# Editing an antibody Fv against a cassava pentacotripeptide-repeat protein

The target was the pentacotripeptide-repeat region of a PRORP domain-containing protein from Manihot esculenta.

Target sequence: MEESQLKPDLVTYSILINGMCKAGKINDAKELFSSLFENGLQPDVYVYSTIMKGLCQQGLMDEAYKVFKDMEKVGCLPNNCCYNIIIQGFLKHEDLPKASELIIEMVDKGFSADAATTELVVHLSLNNDLILRLLKVLARI

Starting Fv, numbered sequentially along each chain: VH: EVQLQQSGAELVKPGASVKLSCTASGFTFTSKPIHWVKQRPEQGLEWIGRINPKGGYTKYDPKFQGKATITADTSSNTAYLQLSSLTSEDTAVYYCARLSSGYYWGQGTTLTVSS VL: DIVLTQSQKFMSTSVGDRVSVTCKASQNLFFFLAWYQQKPGQSPKALIYSADSRHSGVPDRFTGSGSGTDFTLTISNVQSEDLAEYFCQQLSQYPFTFGGGTKLEIK

Predicted structure:
């Protein structure tokens, strides 16, 4: 029996969605994400993380946060990577109240800031008046 | 130098809508949120909401949801505050502001709602 | 919503004096508090950010202090041009509420 042509699987969708996000083709990425459900697949944490990151990069923070909340609803629990992606998105958009809320939530669940999140906080601290706000929040955690 | 130039005074009738503008210069418009603040003599300063011009991400005080709509046009470096179904309670001075990396306020726009 | 209370609405002082304007929050703000000066007919001018950090160009006679729920703006060596209203604003939680203001009169 020769190997049949491969059905699209989650790995294939993840690669394609990531490629579209990196190319700045966020609408194409969202269309691929939707077609995953039409083909009877459920996204894993990697697919969710990928589309969230793409949405954040395009400034679509409401959509990114909805994806983050929706994955909890369907039982695909956000991991450390998911928290760091969404926190970085809110930090880059200077939504300090939301970023602080999510940092506290992340720590309460036993997760922590990754190197990219830490670098971003340091960078913001060195280059604008957010330094005391961010450092004071992180010092409490 | 950072500047926020606001549109001129408005005199409007109750029930109408108005759209106030705030044009930014001296910084990358898409890199900073623009905030809107209402000021009345007896009520003081009230924060209305903010927008990130890239992507149009907004946050509002719940008291202004349904009343205020904040938008931005990145091609003209302009943020807008639209106020609907105007009443005498909407008579105020409205400011736009940048509240990070230095705090900068526009000169204010006076809105008068009068029959 | 976080309530900011400036208990004194009016203060009177003389040139050369030292005055303190207080702002009390209904919840812990950590350091997310700003102070503004507003003169009649003008937009607010930022004096202090992050409770105790002076904006560029603000005279060193303006000093912010406090954290948590109790904050103070101190004006040393008051000058005649300091005739204004002073407001605090919290930037800890949406909505970003303001204090009711304190009007400083100079004799």
């Amino acid at each position: 029996m020769e190997e049949s042509q491969l059905k699209p699987d989650l790995v294939t969708y993840s690669i394609l969605i990531n490629g579209m996000c990196k190319a700045g083709k966020i609408n194409d990425a969202k269309e691929l994400f939707s077609s995953l459900f039409e083909n009877g697949l459920q996204p894993d944490v990697y697919v969710y993380s990928t589309i969230m990151k793409g949405l954040c990069q395009q400034g679509l923070m409401d959509e990114a946060y909805k994806v983050f909340k929706d994955m909890e609803k369907v039982g695909c629990l956000p991991n450390n990577c998911c928290y760091n992606i969404i926190i970085q998105g809110f930090l880059k958009h200077e939504d300090l109240p939301k970023a602080s809320e999510l940092i506290i939530e992340m720590v309460d669940k036993g997760f922590s800031a990754d190197a990219a999140t830490t670098e971003l906080v340091v960078h913001l601290s060195l280059n604008n008046d957010l330094i005391l706000r961010l450092l004071k929040v992180l010092a409490r955690i | 130098e950072v500047q926020l130039q606001q549109s001129g005074a408005e005199l409007v009738k109750p029930g109408a809508s108005v759209k106030l503008s705030c044009t930014a210069s001296g910084f990358t418009f898409t890199s900073k949120p623009i905030h809107w603040v209402k000021q009345r003599p007896e009520q003081g300063l009230e924060w209305i909401g903010r927008i990130n011009p890239k992507g149009g991400y907004t946050k509002y005080d719940p008291k202004f949801q349904g009343k205020a709509t904040i938008t931005a046009d990145t091609s003209s470096n302009t943020a807008y505050l639209q106020l609907s179904s105007l009443t005498s309670e909407d008579t105020a001075v409205y400011y736009c502001a940048r509240l990070s990396s230095g705090y900068y306020w526009g000169q204010g726009t006076t809105l008068t709602v009068s029959s | 919503d976080i309530v900011l209370t400036q208990s004194q609405k009016f203060m009177s002082t003389s040139v050369g004096d030292r005055v303190s304007v207080t702002c009390k929050a209904s919840q812990n703000l950590f350091f997310f508090l700003a102070w503004y000066q507003q003169k009649p007919g003008q937009s607010p001018k930022a004096l202090i950010y992050s409770a105790d950090s002076r904006h560029s160009g603000v005279p060193d006679r303006f000093t912010g202090s406090g954290s948590g729920t109790d904050f103070t703006l101190t004006i040393s060596n008051v000058q005649s041009e300091d005739l204004a209203e002073y407001f605090c604003q919290q930037l800890s939680q949406y909505p970003f509420t303001f204090g009711g203001g304190t009007k400083l009169e100079i004799k």

All structures and binding outcomes here were computer predictions, not measurements.

## Design 1: light-chain S53I/Y94H

With light-chain S53I/Y94H, predicted affinity fell sharply relative to the starting Fv, which remained the template. Light-chain S53 had only grazed target L132, whereas Y94 had hydrogen-bonded to target D95 and packed against D95 and P97. The shorter histidine may have missed these contacts, but no reliable pose emerged to show it.

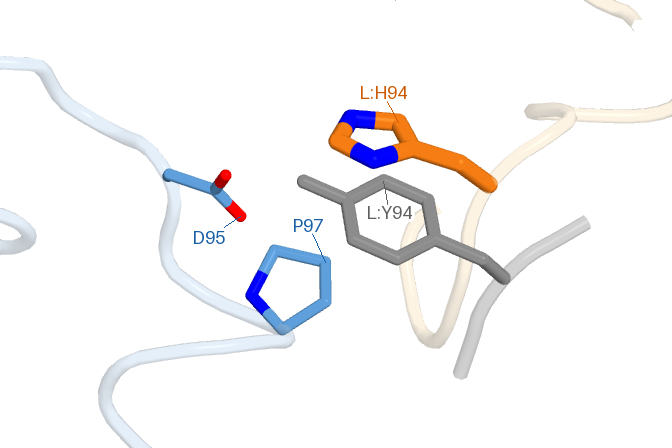
Light-chain Y94H near target D95 and P97, with the old side chain gray, the new one orange and target residues blue. The close-ups each come from a single predicted structure, whose polar contacts are dashed; some don't hold up in repeat predictions, and the text doesn't count them.

## Design 2: heavy-chain G55K/L99E

Heavy-chain G55K/L99E was predicted to bind much worse and was dropped. Heavy-chain G55 had lain lightly against target Q58, G59 and L60, and L99 had brushed target R133. The new pose was uncertain, but lysine may have crowded the CDR-H2 loop, or glutamate may have put a charge where leucine fitted better.

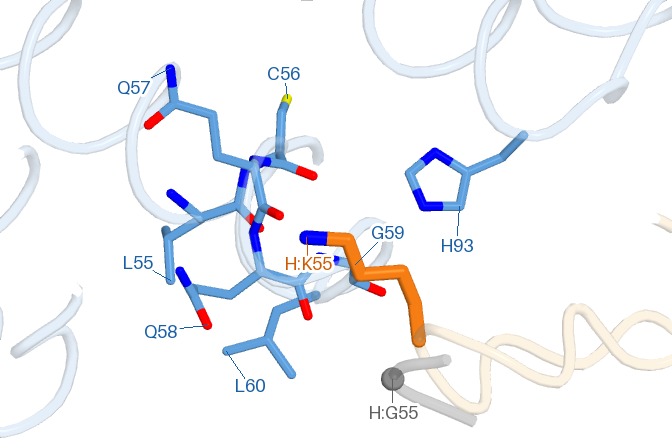
Heavy-chain G55K overlaid on the template's pose, near target Q58, G59 and L60.

## Design 3: heavy-chain N52P/K54H

Heavy-chain N52P/K54H made predicted binding far weaker, leaving the template unchanged. Heavy-chain N52 had packed against target H93 and hydrogen-bonded to its backbone, while K54 had skimmed target Q57 through G59. Proline cannot donate a hydrogen bond and restricts loop shape, a possible explanation that the unresolved pose could not confirm.

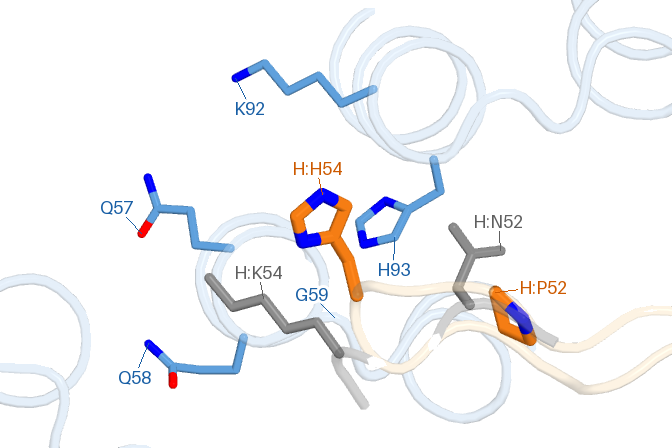
Heavy-chain N52P/K54H overlaid on the template's pose, near target Q57, Q58 and H93.

## Design 4: light-chain F31N

Predicted affinity rose with light-chain F31N, and this design became the template. The phenylalanine in CDR-L1 had rested against target K136, while asparagine made no lasting contact. No new interaction at this position explained the gain, though a small polar residue may have suited this charged edge of the site better.

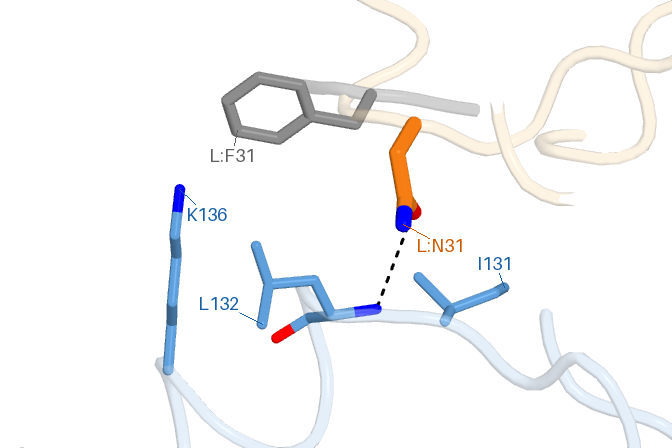
Light-chain F31N near target I131, L132 and K136.

## Design 5: heavy-chain P33A/N52H/K54N

Heavy-chain P33A/N52H/K54N was predicted to bind better and was carried forward. Heavy-chain P33 had packed against target E94, and alanine, which has the backbone NH that proline lacks, hydrogen-bonded to it. Heavy-chain H52 kept the packing against target H93 but lost asparagine's bond to its backbone.

In the template, heavy-chain K54 had bonded to the backbone of target Q57 and packed against Q58, whereas N54 bonded to target H93. The new hydrogen bonds plausibly helped, but no single edit could be credited.

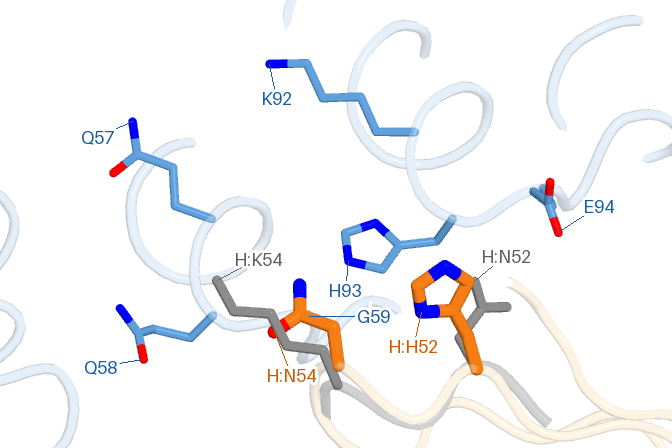
Heavy-chain N52H/K54N near target Q57, Q58, H93 and E94.

## Design 6: heavy-chain K59N and light-chain S53P/Y94M

Combining heavy-chain K59N with light-chain S53P/Y94M lowered predicted affinity steeply, so the template stood. Heavy-chain K59 had just reached target D95, and light-chain S53 had no persistent contact. No dependable pose was found. Methionine lacked the ring and hydroxyl that light-chain Y94 had offered target D95 and P97, which may have contributed.

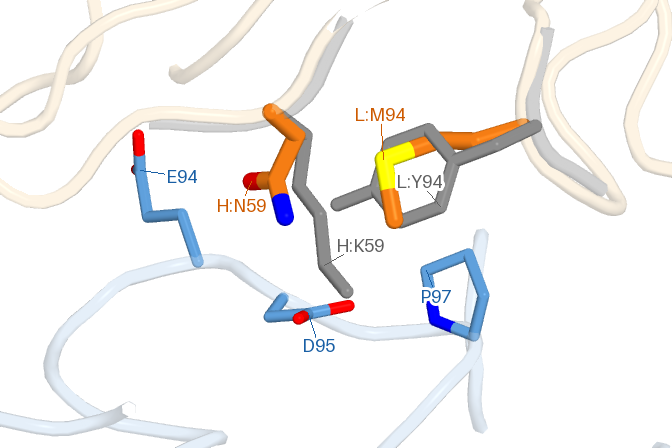
Heavy-chain K59N and light-chain Y94M overlaid on the template's pose, near target D95 and P97.

## Design 7: heavy-chain G55K and light-chain F32H

Predicted binding was much weaker for heavy-chain G55K with light-chain F32H, and both were discarded. Light-chain F32 had packed against target D129, L130 and R133, a role the more polar histidine might fill poorly. Lysine again replaced the glycine beside target Q58 through L60. With the pose uncertain, either edit could have been responsible.

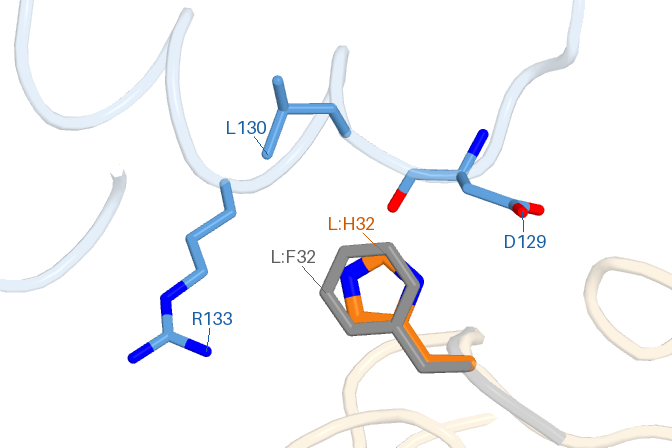
Light-chain F32H overlaid on the template's pose, near target D129, L130 and R133.

## Design 8: heavy-chain H52N and light-chain N31F/F32A

The design carrying heavy-chain H52N and light-chain N31F/F32A was predicted to bind far worse and was set aside. Heavy-chain N52 regained its bond to the target H93 backbone. Light-chain F31 grazed target R133 and K136, where N31 had grazed D129. Light-chain A32 reached only target L130, losing D129 and R133. The lost packing and the reversal of design 4 probably outweighed any benefit from the restored bond.

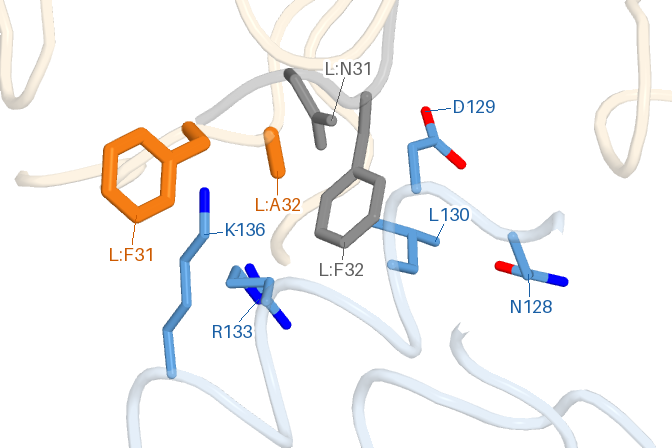
Light-chain N31F/F32A near target D129, L130, R133 and K136.

## Design 9: heavy-chain Y103K

Heavy-chain Y103K weakened predicted binding and was not kept. The tyrosine had made only glancing contact with target D129, and lysine formed no stable interaction despite that nearby negative charge. So small a contact change explained little, but the ring may have supported CDR-H3.

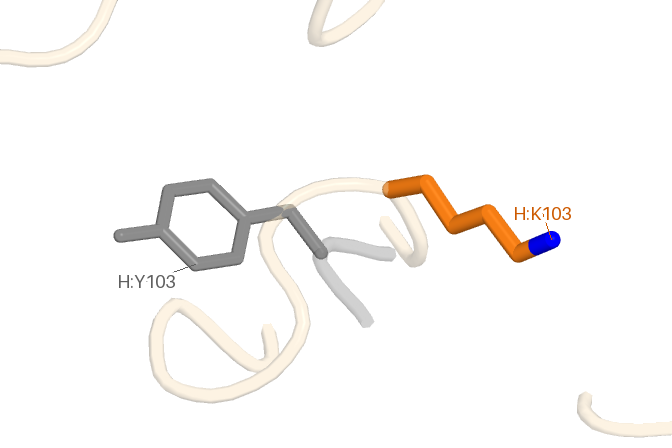
Heavy-chain Y103K, with the template overlaid on the new pose and no target residue close enough to draw.

## Design 10: heavy-chain G55Q and light-chain S92A/Y94N

Predicted affinity fell a long way with heavy-chain G55Q and light-chain S92A/Y94N, and the template stayed. No convincing pose formed. Light-chain S92 had only brushed target P97, so likelier causes were the loss of light-chain Y94 against target D95 and P97, or added bulk at heavy-chain position 55. Every replacement at those two positions had accompanied a large drop, though always alongside other edits.

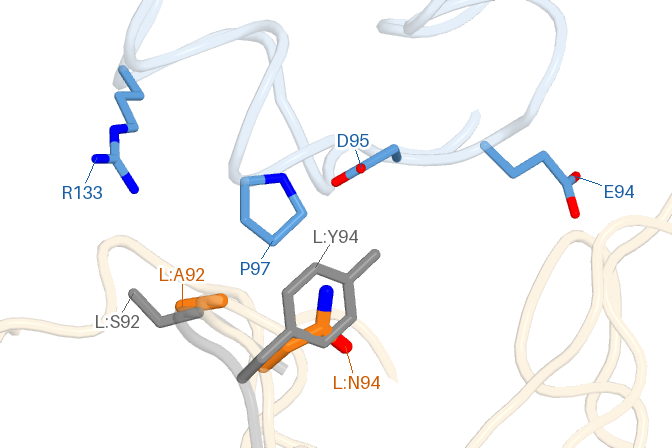
Light-chain S92A/Y94N overlaid on the template's pose, near target D95 and P97.

## Design 11: heavy-chain K32H/A33N/Y57H

Heavy-chain K32H/A33N/Y57H was also predicted to bind much worse and was not adopted. In the template, heavy-chain K32 had lightly touched target E94, and the A33 backbone had bonded to it. Heavy-chain Y57 had packed against target M61, D62, F90 and D95 and hydrogen-bonded to D95. Histidine may have been too small for that partly hydrophobic patch, although the pose was too uncertain to tell.

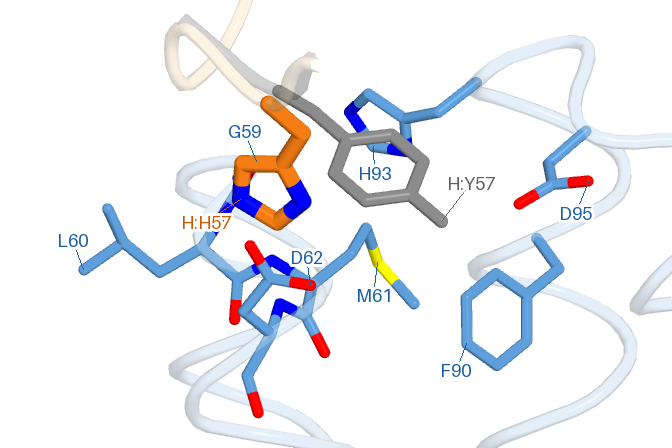
Heavy-chain Y57H overlaid on the template's pose, near target M61, D62, F90 and D95.

## Design 12: heavy-chain H52P and light-chain N31L

Heavy-chain H52P with light-chain N31L gave far weaker predicted binding and was abandoned. The Fv took a different pose. Heavy-chain position 52 moved from target H93 to K109, and light-chain position 31 from the fringe of target D129 to L96 and P97. These contacts apparently did not make up for leaving the original arrangement.

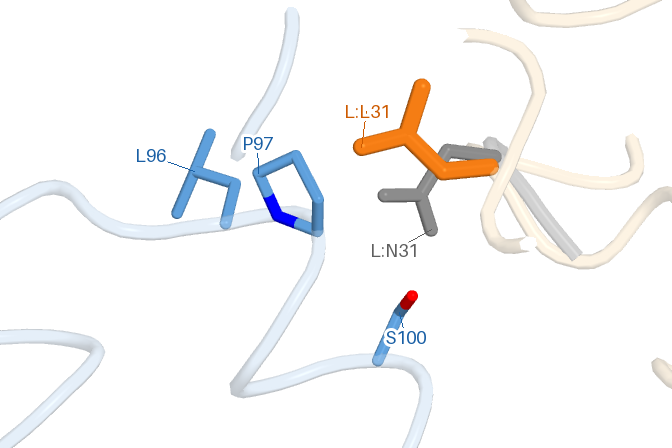
Light-chain N31L near target L96, P97 and S100, with the template overlaid on the new pose.

## Design 13: light-chain F96N

On its own, light-chain F96N cut predicted affinity sharply, so phenylalanine was retained. Its ring had packed against target P97, and the variant had no reliable pose. Aromatic rings pack well against proline, and a small polar amide probably could not supply that surface.

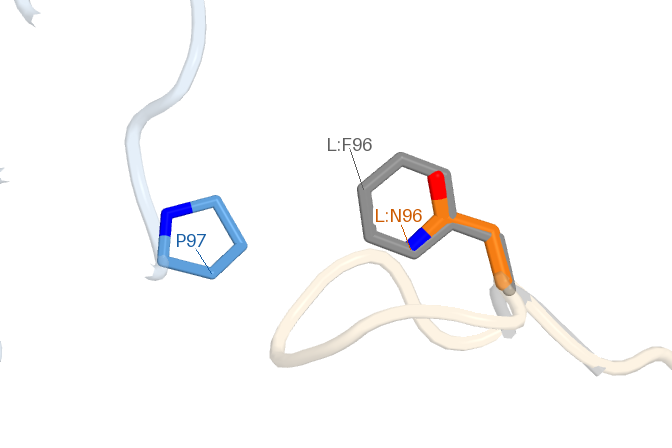
Light-chain F96N overlaid on the template's pose, near target P97.

## Design 14: light-chain F30Q/S92W

Light-chain F30Q/S92W strengthened predicted binding and became the template. Light-chain F30 had packed against target R133, while glutamine held no consistent contact. Light-chain W92 lightly touched target P97, as serine had, and also reached S100. Elsewhere, heavy-chain N54 gained a hydrogen bond to the target Q57 backbone. A subtle reseating may have helped, but the two edits' contributions could not be separated.

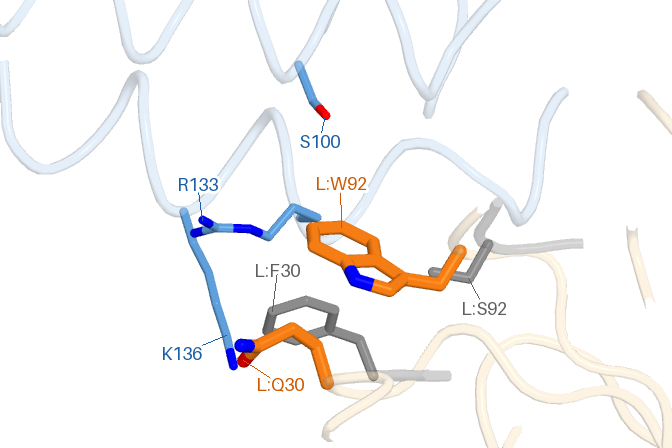
Light-chain F30Q/S92W near target S100, R133 and K136.

## The resulting Fv

Design 14 was the best overall, carrying heavy-chain P33A/N52H/K54N and light-chain F30Q/F31N/S92W. It was predicted to bind far better than the starting Fv, with a confidently modelled interface.

Final sequence: VH: EVQLQQSGAELVKPGASVKLSCTASGFTFTSKAIHWVKQRPEQGLEWIGRIHPNGGYTKYDPKFQGKATITADTSSNTAYLQLSSLTSEDTAVYYCARLSSGYYWGQGTTLTVSS VL: DIVLTQSQKFMSTSVGDRVSVTCKASQNLQNFLAWYQQKPGQSPKALIYSADSRHSGVPDRFTGSGSGTDFTLTISNVQSEDLAEYFCQQLWQYPFTFGGGTKLEIK

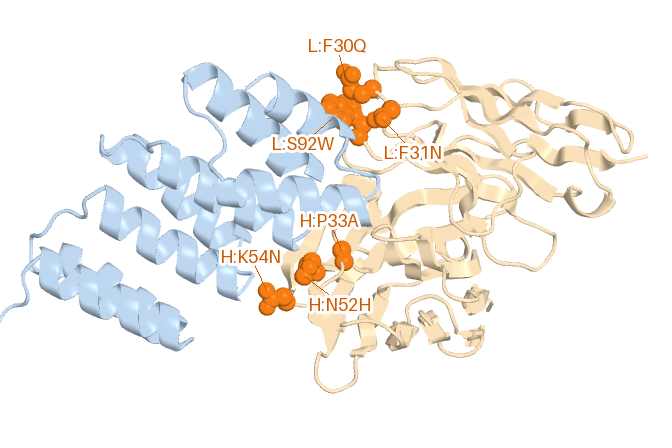
The final complex, with the target pale blue, the binder pale orange and side chains that differ from the start as orange spheres.

## What the predictions favored

The modelled interface centered on target H93, E94, D95 and P97. Hydrogen-bond donors suited H93 and E94, supplied by heavy-chain R50, N54, S100 and the A33 backbone. Heavy-chain H52 packed against target H93 and, in the final model, bonded to the K92 backbone.

Aromatic residues surrounded these bonds. Tyrosines at heavy-chain 57 and light-chain 94 both bonded to target D95, with the former covering M61 and F90 and the latter P97. Light-chain F96 also covered target P97, and light-chain F32 finished against target I131.

At the edge, the predictions favored asparagine at light-chain 31 and, as a pair, light-chain Q30 and W92. Single edits argued against replacing light-chain F96 with a small polar residue or heavy-chain Y103 with lysine. Combined edits suggested, less firmly, avoiding proline at heavy-chain 52, long side chains at heavy-chain 55, and the loss of heavy-chain Y57 or light-chain F32 or Y94.